The target was a peptidase from Nocardiaceae. Its binding site consisted mostly of loops, with some helical surface, and mixed exposed hydrophobic side chains with charged ones.

Target sequence: MKMFLASYRFGDHVEKFLALTGTPGRVAVIASAADGWPSAARQSAVTTELRDLRAIGFDPYELDLRSFIDRPEQLAKELDRYGTVWVRGGNTFVLRAQLSRSGADGAIARRVREGTLIYGGYSAGACVVSTTLRGIEAADDPEEVLPATGTEVAWNGLGLIDFAIVPHFGSILDDNGSGPKMVSQYQRENVPYRTLTDEQVVVIDGELPILL

Starting minibinder, 94 residues: GKSEQIDGADEVVFFLMGQDAKKLTLDDLYKFAKDNPDVMKQLNLTDDDLEELLKGILAKFKLYKALGHTPAIVKQEMMDFIMNKLDEFEARKQ

Modelled complex:
């Protein structure tokens, strides 16, 4: 498996992302974590992701999962056009719901496990790959799911890693001290976890996760 | 480097989130810059780039607050705006 899991954008490790992907090619940008945002805010977020990836040599395109609701075969076919996905931050529960509704959860997870797709993501895009999303409600509001997606909250992650990620640790982006609350909960419940500052990343290239 | 720019941007966003957007002026932003030379060192901007940044900050902050965006969204939007401008300024040096 090849994964790049960050807190804010590429952190201080854009070179590690490039080393993981090799020669940059097409990248699918998933901004579903922002589907509950005002339309202009979501559009600006997509534009930012495309610009940042283009600046480091990729050929990025938005993969808008809303276009594939109840069309998982079409999603999988479209996904096969990309060597890399880049999953942006926002609300982790909204992201998880849209991954389910489009079939992208299974399609991405299978391809990442098989080594045919490289996964990159930050904030919600990193948190979603864990086995459980429990604890993230300290940072992200699960009540945003129903208005944004019309569906119920899912509490399971993609199951690609066996630890939870606590992003924005020690950062001013951590609203209301969510990081310490998540850590306290994971310690109490014996859930493995890793904190990430906005400069830090987790890189997986094979079996062992490396914190940078 | 990037880590210092993130730290500088964090301080600017922290300042903004304590302000009343309707009353905030460009002069208030220049006063913040004058009062916080460590932040300005972290951002490492020419006078022209600083002026462009502060004008953009004022316009975007007022817009997002007027649109009724939540504090969490405004914080993220302002952080993204500032970092996007810093990247733009670095690209111009090429």
């Amino acid at each position: 498996m090849k994964m790049f899991l960050a807190s804010y954008r590429f952190g201080d490790h854009v070179e590690k992302f490039l080393a993981l992907t090799g020669t940059p090619g097409r990248v699918a940008v998933i901004a579903s974590a922002a589907d509950g945002w005002p339309s202009a805010a979501r559009q600006s977020a997509v534009t930012t992701e495309l610009r940042d990836l283009r600046a480091i040599g990729f050929d990025p395109y938005e993969l808008d999962l809303r276009s594939f609701i109840d069309r998982p075969e079409q999603l999988a076919k479209e996904l096969d056009r990309y060597g890399t996905v880049w999953v942006r931050g926002g609300n982790t529960f909204v992201l998880r719901a849209q991954l389910s509704r489009s079939g992208a959860d299974g399609a991405i997870a299978r391809r990442v496990r098989e080594g045919t797709l490289i996964y990159g993501g930050y904030s919600a895009g990193a948190c979603v790959v864990s086995t459980t999303l429990r604890g993230i409600e300290a940072a992200d509001d699960p009540e945003e799911v129903l208005p944004a997606t019309g569906t119920e909250v899912a509490w399971n992650g993609l199951g690609l890693i066996d630890f939870a990620i606590v992003p924005h640790f020690g950062s001013i982006l951590d609203d209301n001290g969510s990081g310490p609350k998540m850590v306290s909960q994971y310690q109490r419940e014996n859930v493995p976890y890793r904190t990430l500052t906005d400069e830090q990343v987790v890189v997986i290239d094979g079996e062992l996760p490396i914190l940078l | 480097g990037k880590s210092e720019q993130i730290d500088g941007a964090d301080e600017v966003v922290f300042f903004l989130m304590g302000q009343d957007a309707k009353k905030l002026t460009l002069d208030d932003l220049y006063k913040f810059a004058k009062d916080n030379p460590d932040v300005m060192k972290q951002l490492n901007l020419t006078d022209d780039d600083l002026e462009e940044l502060l004008k953009g900050i004022l316009a975007k902050f007022k817009l997002y607050k007027a649109l009724g965006h939540t504090p969490a969204i405004v914080k993220q939007e302002m952080m993204d705006f500032i970092m996007n401008k810093l990247d733009e300024f670095e690209a111009r040096k090429q």

All structures and binding effects here came from computational prediction, not from experiments. The binder initially met the target mainly through helix 5, with help from helix 1 and a loop. Each variant was compared with the parent sequence, meaning the best design up to that point.

## Variant 1: H69V

H69V left the binder's predicted hold on the target looser than that of the parent sequence. His69, in a binder loop, had rested against target Pro38, and with valine no reliable bound arrangement emerged. A short, branched side chain may have lacked the reach to cover the proline ring.

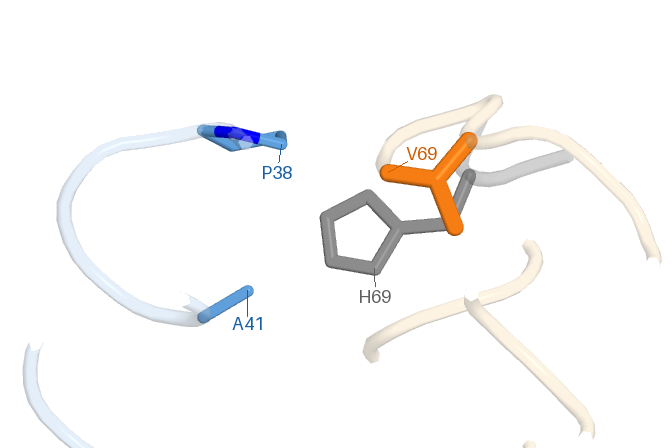
H69V near target Pro38 and Ala41, with the old side chain gray, the new one orange and target residues blue. Here and below, any dashes link polar atoms that lie close in one sampled model; a bond that most other predictions lack is treated as absent in the text.

## Variant 2: D10F/N84S

The paired replacement D10F/N84S brought a decline in predicted binding. Binder Asp10, on helix 1, had only grazed target Ser171 and Ile172, while Asn84, on helix 5, had hydrogen-bonded to target Arg9, Thr48 and Arg51. The variant could not be placed with confidence. Serine may have been too short for those bonds, but the phenylalanine could also have been responsible.

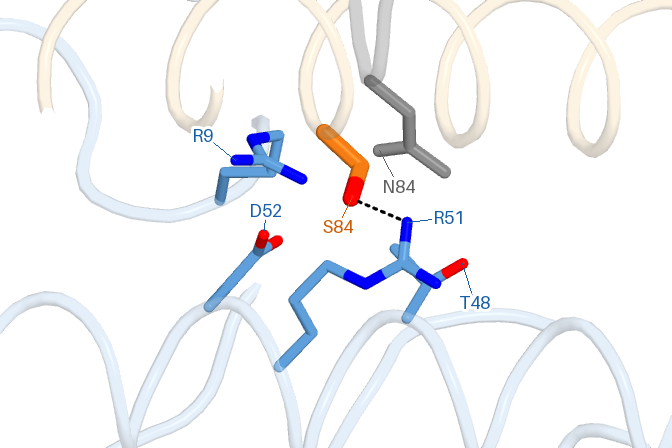
N84S beside target Arg9, Thr48, Arg51 and Asp52.

## Variant 3: K75E/E77D

With K75E/E77D on helix 5, modelled binding went down. Binder Lys75 had lain against target Leu173 and formed a salt bridge with Asp175, whereas binder Glu77 had hardly reached target Ala41. The new complex was uncertain. Putting a negative charge next to Asp175 seemed the likelier problem, although the replacements were not tested separately.

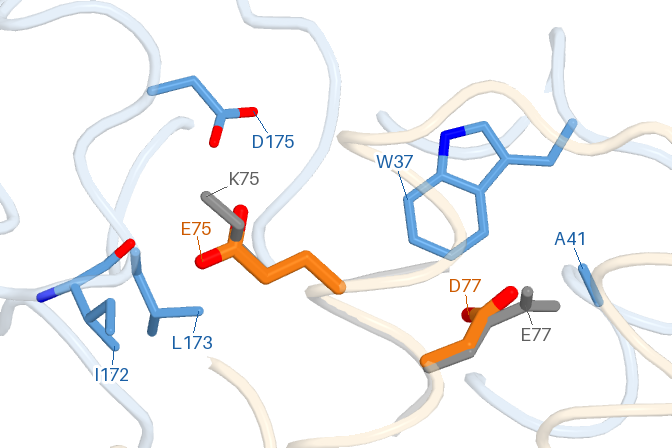
K75E/E77D overlaid on the earlier pose, with target Trp37, Ala41, Ile172, Leu173 and Asp175.

## Variant 4: D10Y

The D10Y variant showed a computed loss of binding relative to the parent sequence. Binder Asp10 had made only glancing contact with target Ser171 and Ile172, yet tyrosine there left no dependable binding geometry. A bulky ring may have fitted poorly against this loop.

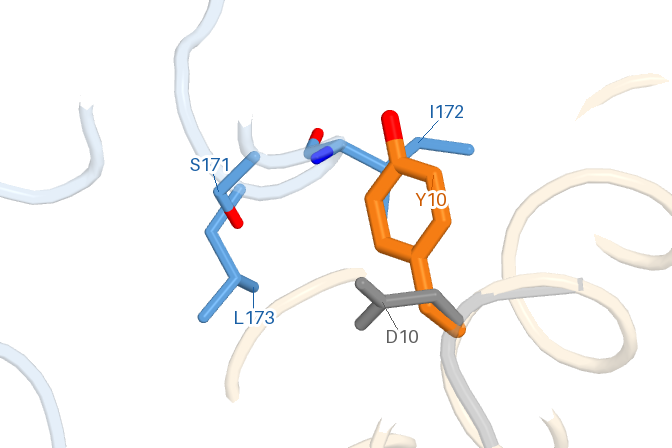
D10Y superimposed on the earlier pose, near target Ser171, Ile172 and Leu173.

## Variant 5: K75N/M83R

K75N/M83R was predicted to be unfavorable for binding. On helix 5, it removed the charge that paired Lys75 with target Asp175 and added a charge where Met83 had leaned on target Tyr8. Either change could have hurt, and the modelled complex was too uncertain to say which.

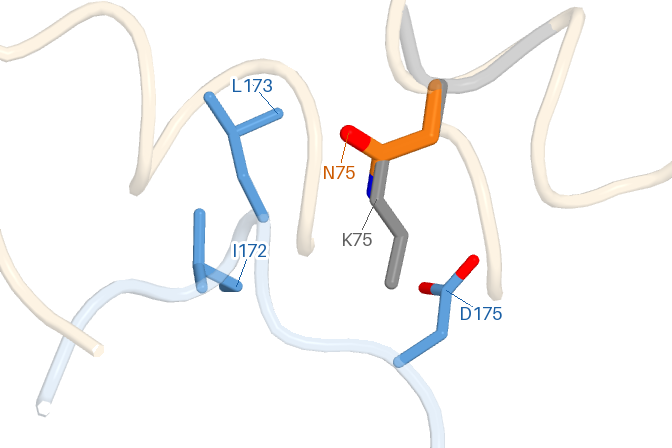
K75N laid onto the earlier pose, with target Ile172, Leu173 and Asp175.

## Variant 6: A72K/D80W

A72K/D80W loosened the binder's expected grip. On helix 5, Ala72 had no consistent partner, but Asp80 had hydrogen-bonded to target Tyr8 and Arg9 and formed salt bridges with Arg9 and Arg88. No trustworthy placement was found for the variant. Losing an acid between arginines to a large, uncharged ring was a plausible cause, though it was not isolated.

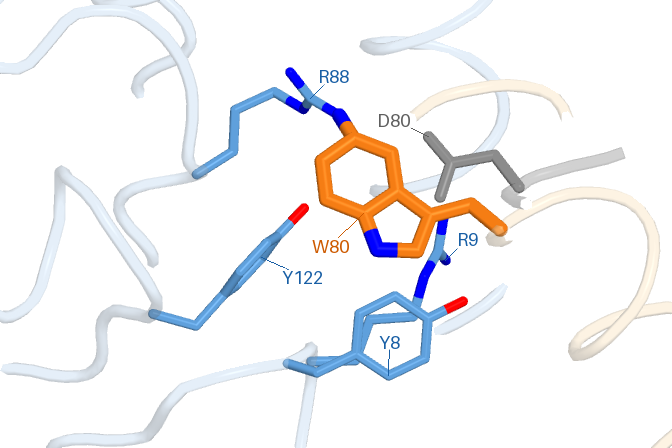
D80W among target Tyr8, Arg9, Arg88 and Tyr122.

## Variant 7: F14I/N84K

The binder next received F14I/N84K, and predicted binding declined. Phe14, on helix 1, had covered target Ile172, and binder Asn84 had bonded to target Arg9, Thr48 and Arg51. The new contacts could not be read reliably. Lysine may have been repelled by the arginines, and the smaller isoleucine may have given up packing.

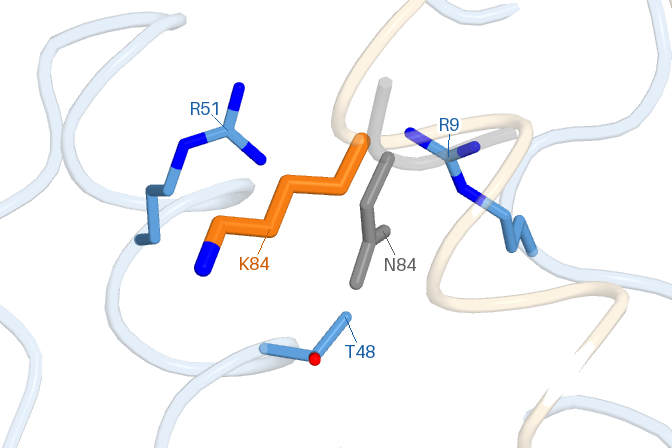
N84K with target Arg9, Thr48 and Arg51.

## Variant 8: D80E

With D80E alone, computed binding fell below that of the parent sequence. Glutamate preserved the charge while adding one methylene group, yet the binder no longer settled convincingly on the target. This suggested that the network with target Tyr8, Arg9 and Arg88 depended on exactly where the carboxylate sat.

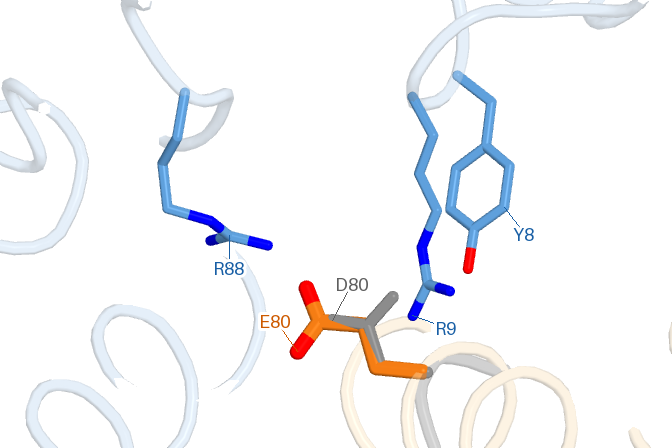
D80E overlaid on the earlier pose, beside target Tyr8, Arg9 and Arg88.

## Variant 9: S3Q/M79I

For S3Q/M79I, the result was a loss in predicted binding. Binder Ser3, on helix 1, had touched target Glu199, and Met79, on helix 5, had nestled against target Tyr8 and Leu173. The variant's position was unresolved. Isoleucine branches close to the backbone and may not have matched methionine's flexible reach, but a cost from Gln3 could not be excluded.

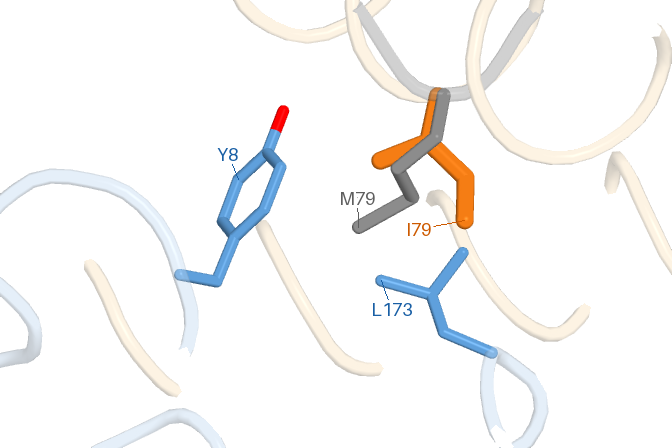
M79I superimposed on the earlier pose, with target Tyr8 and Leu173.

## Variant 10: D10I

D10I left the modelled hold weaker, so the starting design remained the parent sequence. The light contact of binder Asp10 with target Ser171 and Ile172 gave way to an ill-defined complex. Since tyrosine had also done worse, the position appeared to prefer a small polar side chain to added hydrophobic bulk.

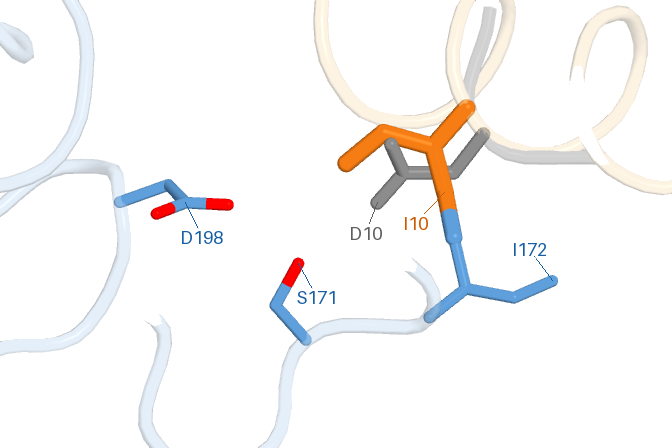
D10I near target Ser171, Ile172 and Asp198.

## Variant 11: F14R

The replacement F14R produced a large improvement in predicted binding. Arginine lay against target Ile172, as phenylalanine had, and helix 1 gained contacts elsewhere. Binder Ile6 met target Glu199, binder Val13 reached Ile172, and binder Asp10 hydrogen-bonded to the Ile172 backbone.

Arginine has a hydrocarbon stem that can pack and a charged tip suited to water or backbone carbonyls. That combination may have seated the helix better along the target loop. F14R was carried forward.

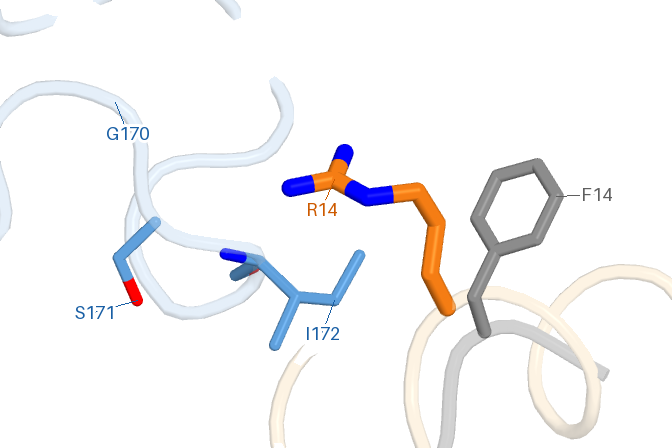
F14R beside target Gly170, Ser171 and Ile172.

## Variant 12: H69W

With H69W in the binder loop, computed binding went up against the new parent sequence. Histidine had touched only target Pro38, whereas tryptophan spread across Pro38, Ala40 and Ala41. Hydrogen bonds also appeared from binder Lys75 to the backbone of target Ile172 and from binder Glu77 to target Ser44.

A broad ring probably suited this patch of small nonpolar residues, which would also fit the poorer result with valine. H69W was kept alongside F14R.

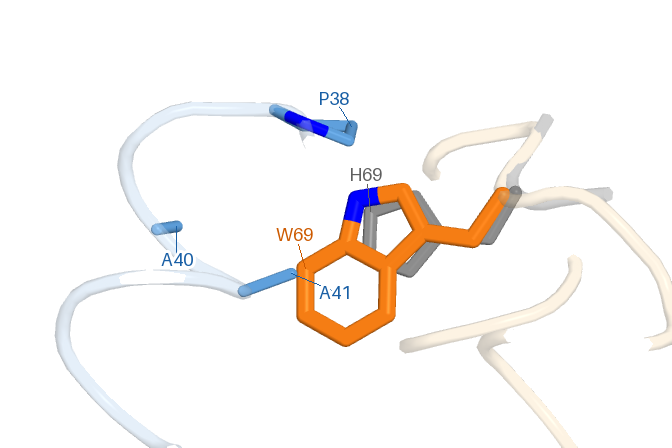
H69W with target Pro38, Ala40 and Ala41.

## Variant 13: N84Y

The N84Y variant came out roughly level with the parent sequence in predicted binding. Binder Asn84, by then hydrogen-bonded only to target Arg9, became a tyrosine resting on target Arg51. Binder Met79 and Asp80 gained contact with target Ile172 and Thr48, respectively, but Asp80 lost its salt bridge and backbone hydrogen bond to Arg9. The added packing may have offset the lost polar bonds, and Asn84 stayed.

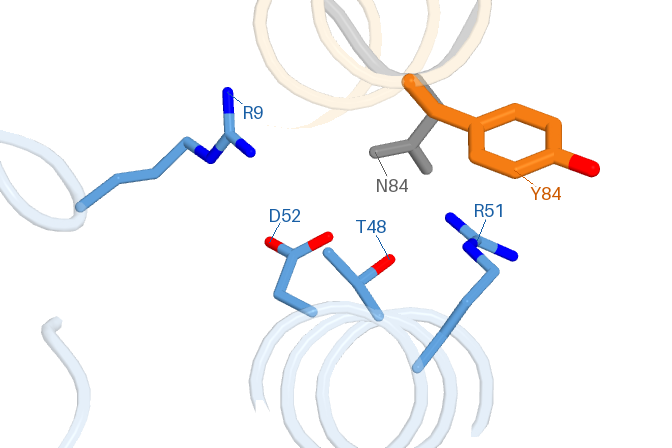
N84Y among target Arg9, Thr48, Arg51 and Asp52.

## Variant 14: V13L

V13L was essentially neutral for modelled binding. Both side chains reached target Ile172 from helix 1, while binder Lys75 shifted its packing from target Asp175 to Leu173. Valine apparently supplied enough hydrophobic contact already, and the replacement was not retained.

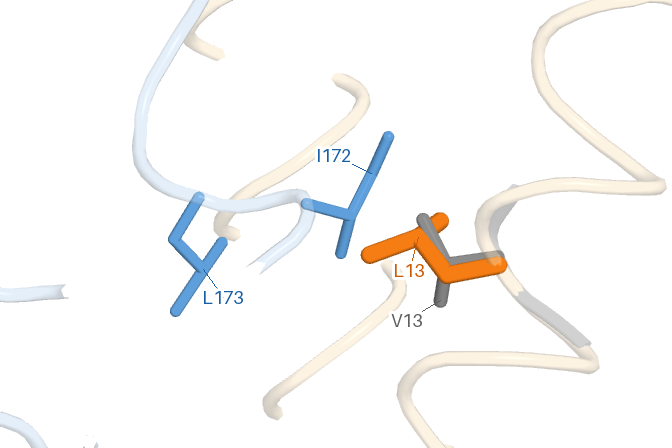
V13L near target Ile172 and Leu173.

## Variant 15: A72K/E77L

A72K/E77L tightened the binder's predicted hold. Where Ala72 had lacked a steady contact, lysine formed a salt bridge with target Asp140 and a hydrogen bond to the backbone of target Ala139. Binder Leu77 traded glutamate's hydrogen bond to target Ser44 for nonpolar contact with Ala41.

The rest of helix 5 adjusted too. Asp80 touched target Thr48, Met83 met target Arg9, and Asn84 hydrogen-bonded to target Asp52. Meanwhile, binder Lys75 stopped packing against target Asp175, and Asp80 lost its salt bridge and backbone hydrogen bond to Arg9.

Both replacements were carried forward, and neither could be credited alone. Because Lys72 was accommodated here, D80W looked the likelier culprit in variant 6, although the parent sequence had since changed.

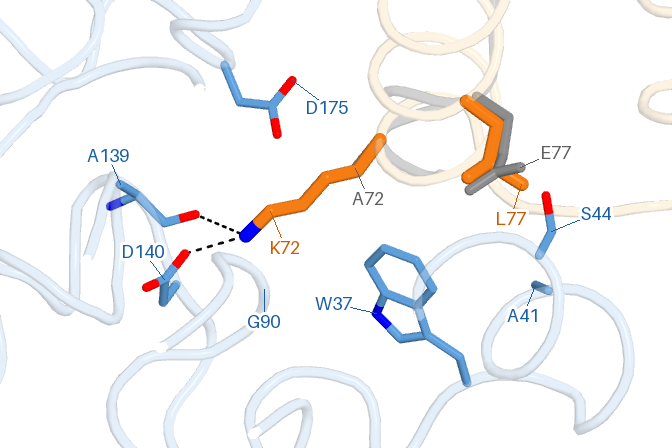
A72K/E77L with target Trp37, Ala41, Ser44, Gly90, Ala139, Asp140 and Asp175.

## Variant 16: S3A

The replacement S3A made no appreciable difference to expected binding. Alanine, near the start of binder helix 1, kept serine's contact with target Asp12 and added one with Glu199. The hydroxyl therefore seemed dispensable, but without a clear gain the parent sequence kept Ser3.

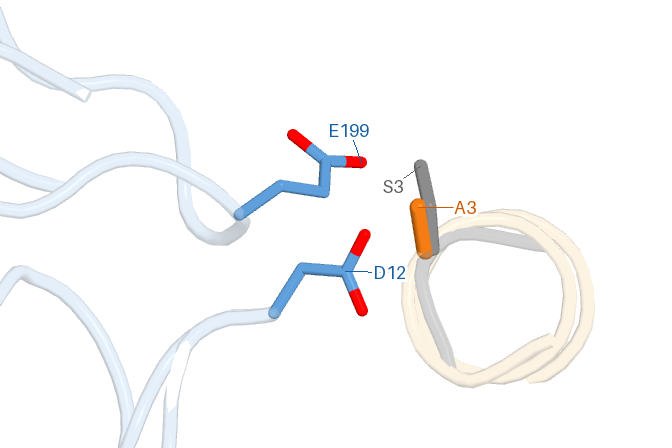
S3A beside target Asp12 and Glu199.

## What the predictions favored

The best design was F14R/H69W/A72K/E77L, which had a confidently modelled interface and was predicted to bind far better than the start.

Final sequence: GKSEQIDGADEVVRFLMGQDAKKLTLDDLYKFAKDNPDVMKQLNLTDDDLEELLKGILAKFKLYKALGWTPKIVKQLMMDFIMNKLDEFEARKQ

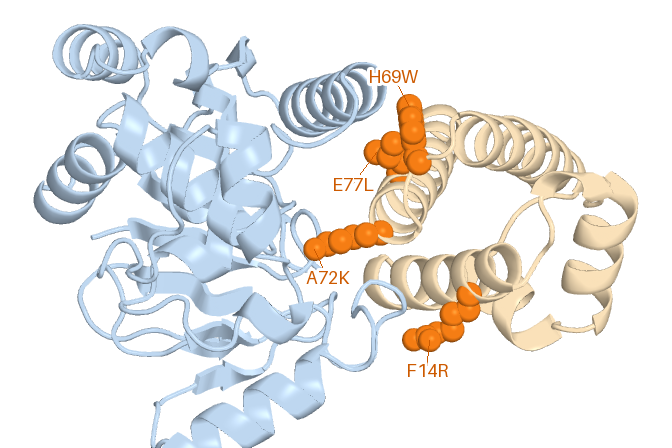
The final complex, with the target pale blue, the binder pale orange and side chains that differ from the start as orange spheres.

Along binder helix 5, the predictions favored a short acid surrounded by hydrophobic packing. Asp80 bonded to target Tyr8 and Arg88, Met79 and Met83 lay against Tyr8, and Ile73 and Gln76 covered target Trp37. Complementary charges flanked this core, with binder Lys72, Lys75 and Asp87 paired to target Asp140, Asp175 and Arg9, respectively. Lys72 was favored in combination with Leu77, which sat on target Ala41.

On either side, the preferred residues were a broad aromatic at binder position 69, over target Pro38, Ala40 and Ala41, and an arginine at position 14. In the final model, that arginine both packed against target Ile172 and hydrogen-bonded to the Gly170 backbone. The binder's small, polar Asp10 and a valine or leucine at position 13 completed helix 1's contact with that loop. Binder positions 3 and 84 had some latitude, accepting alanine and tyrosine, respectively.

The predictions argued against hydrophobic bulk at binder position 10, valine at 69 and even a slightly longer acid at 80. Removing the positive charge at 75, adding one at 83 or 84, or placing isoleucine at 79 also looked risky, though that evidence came only from paired replacements.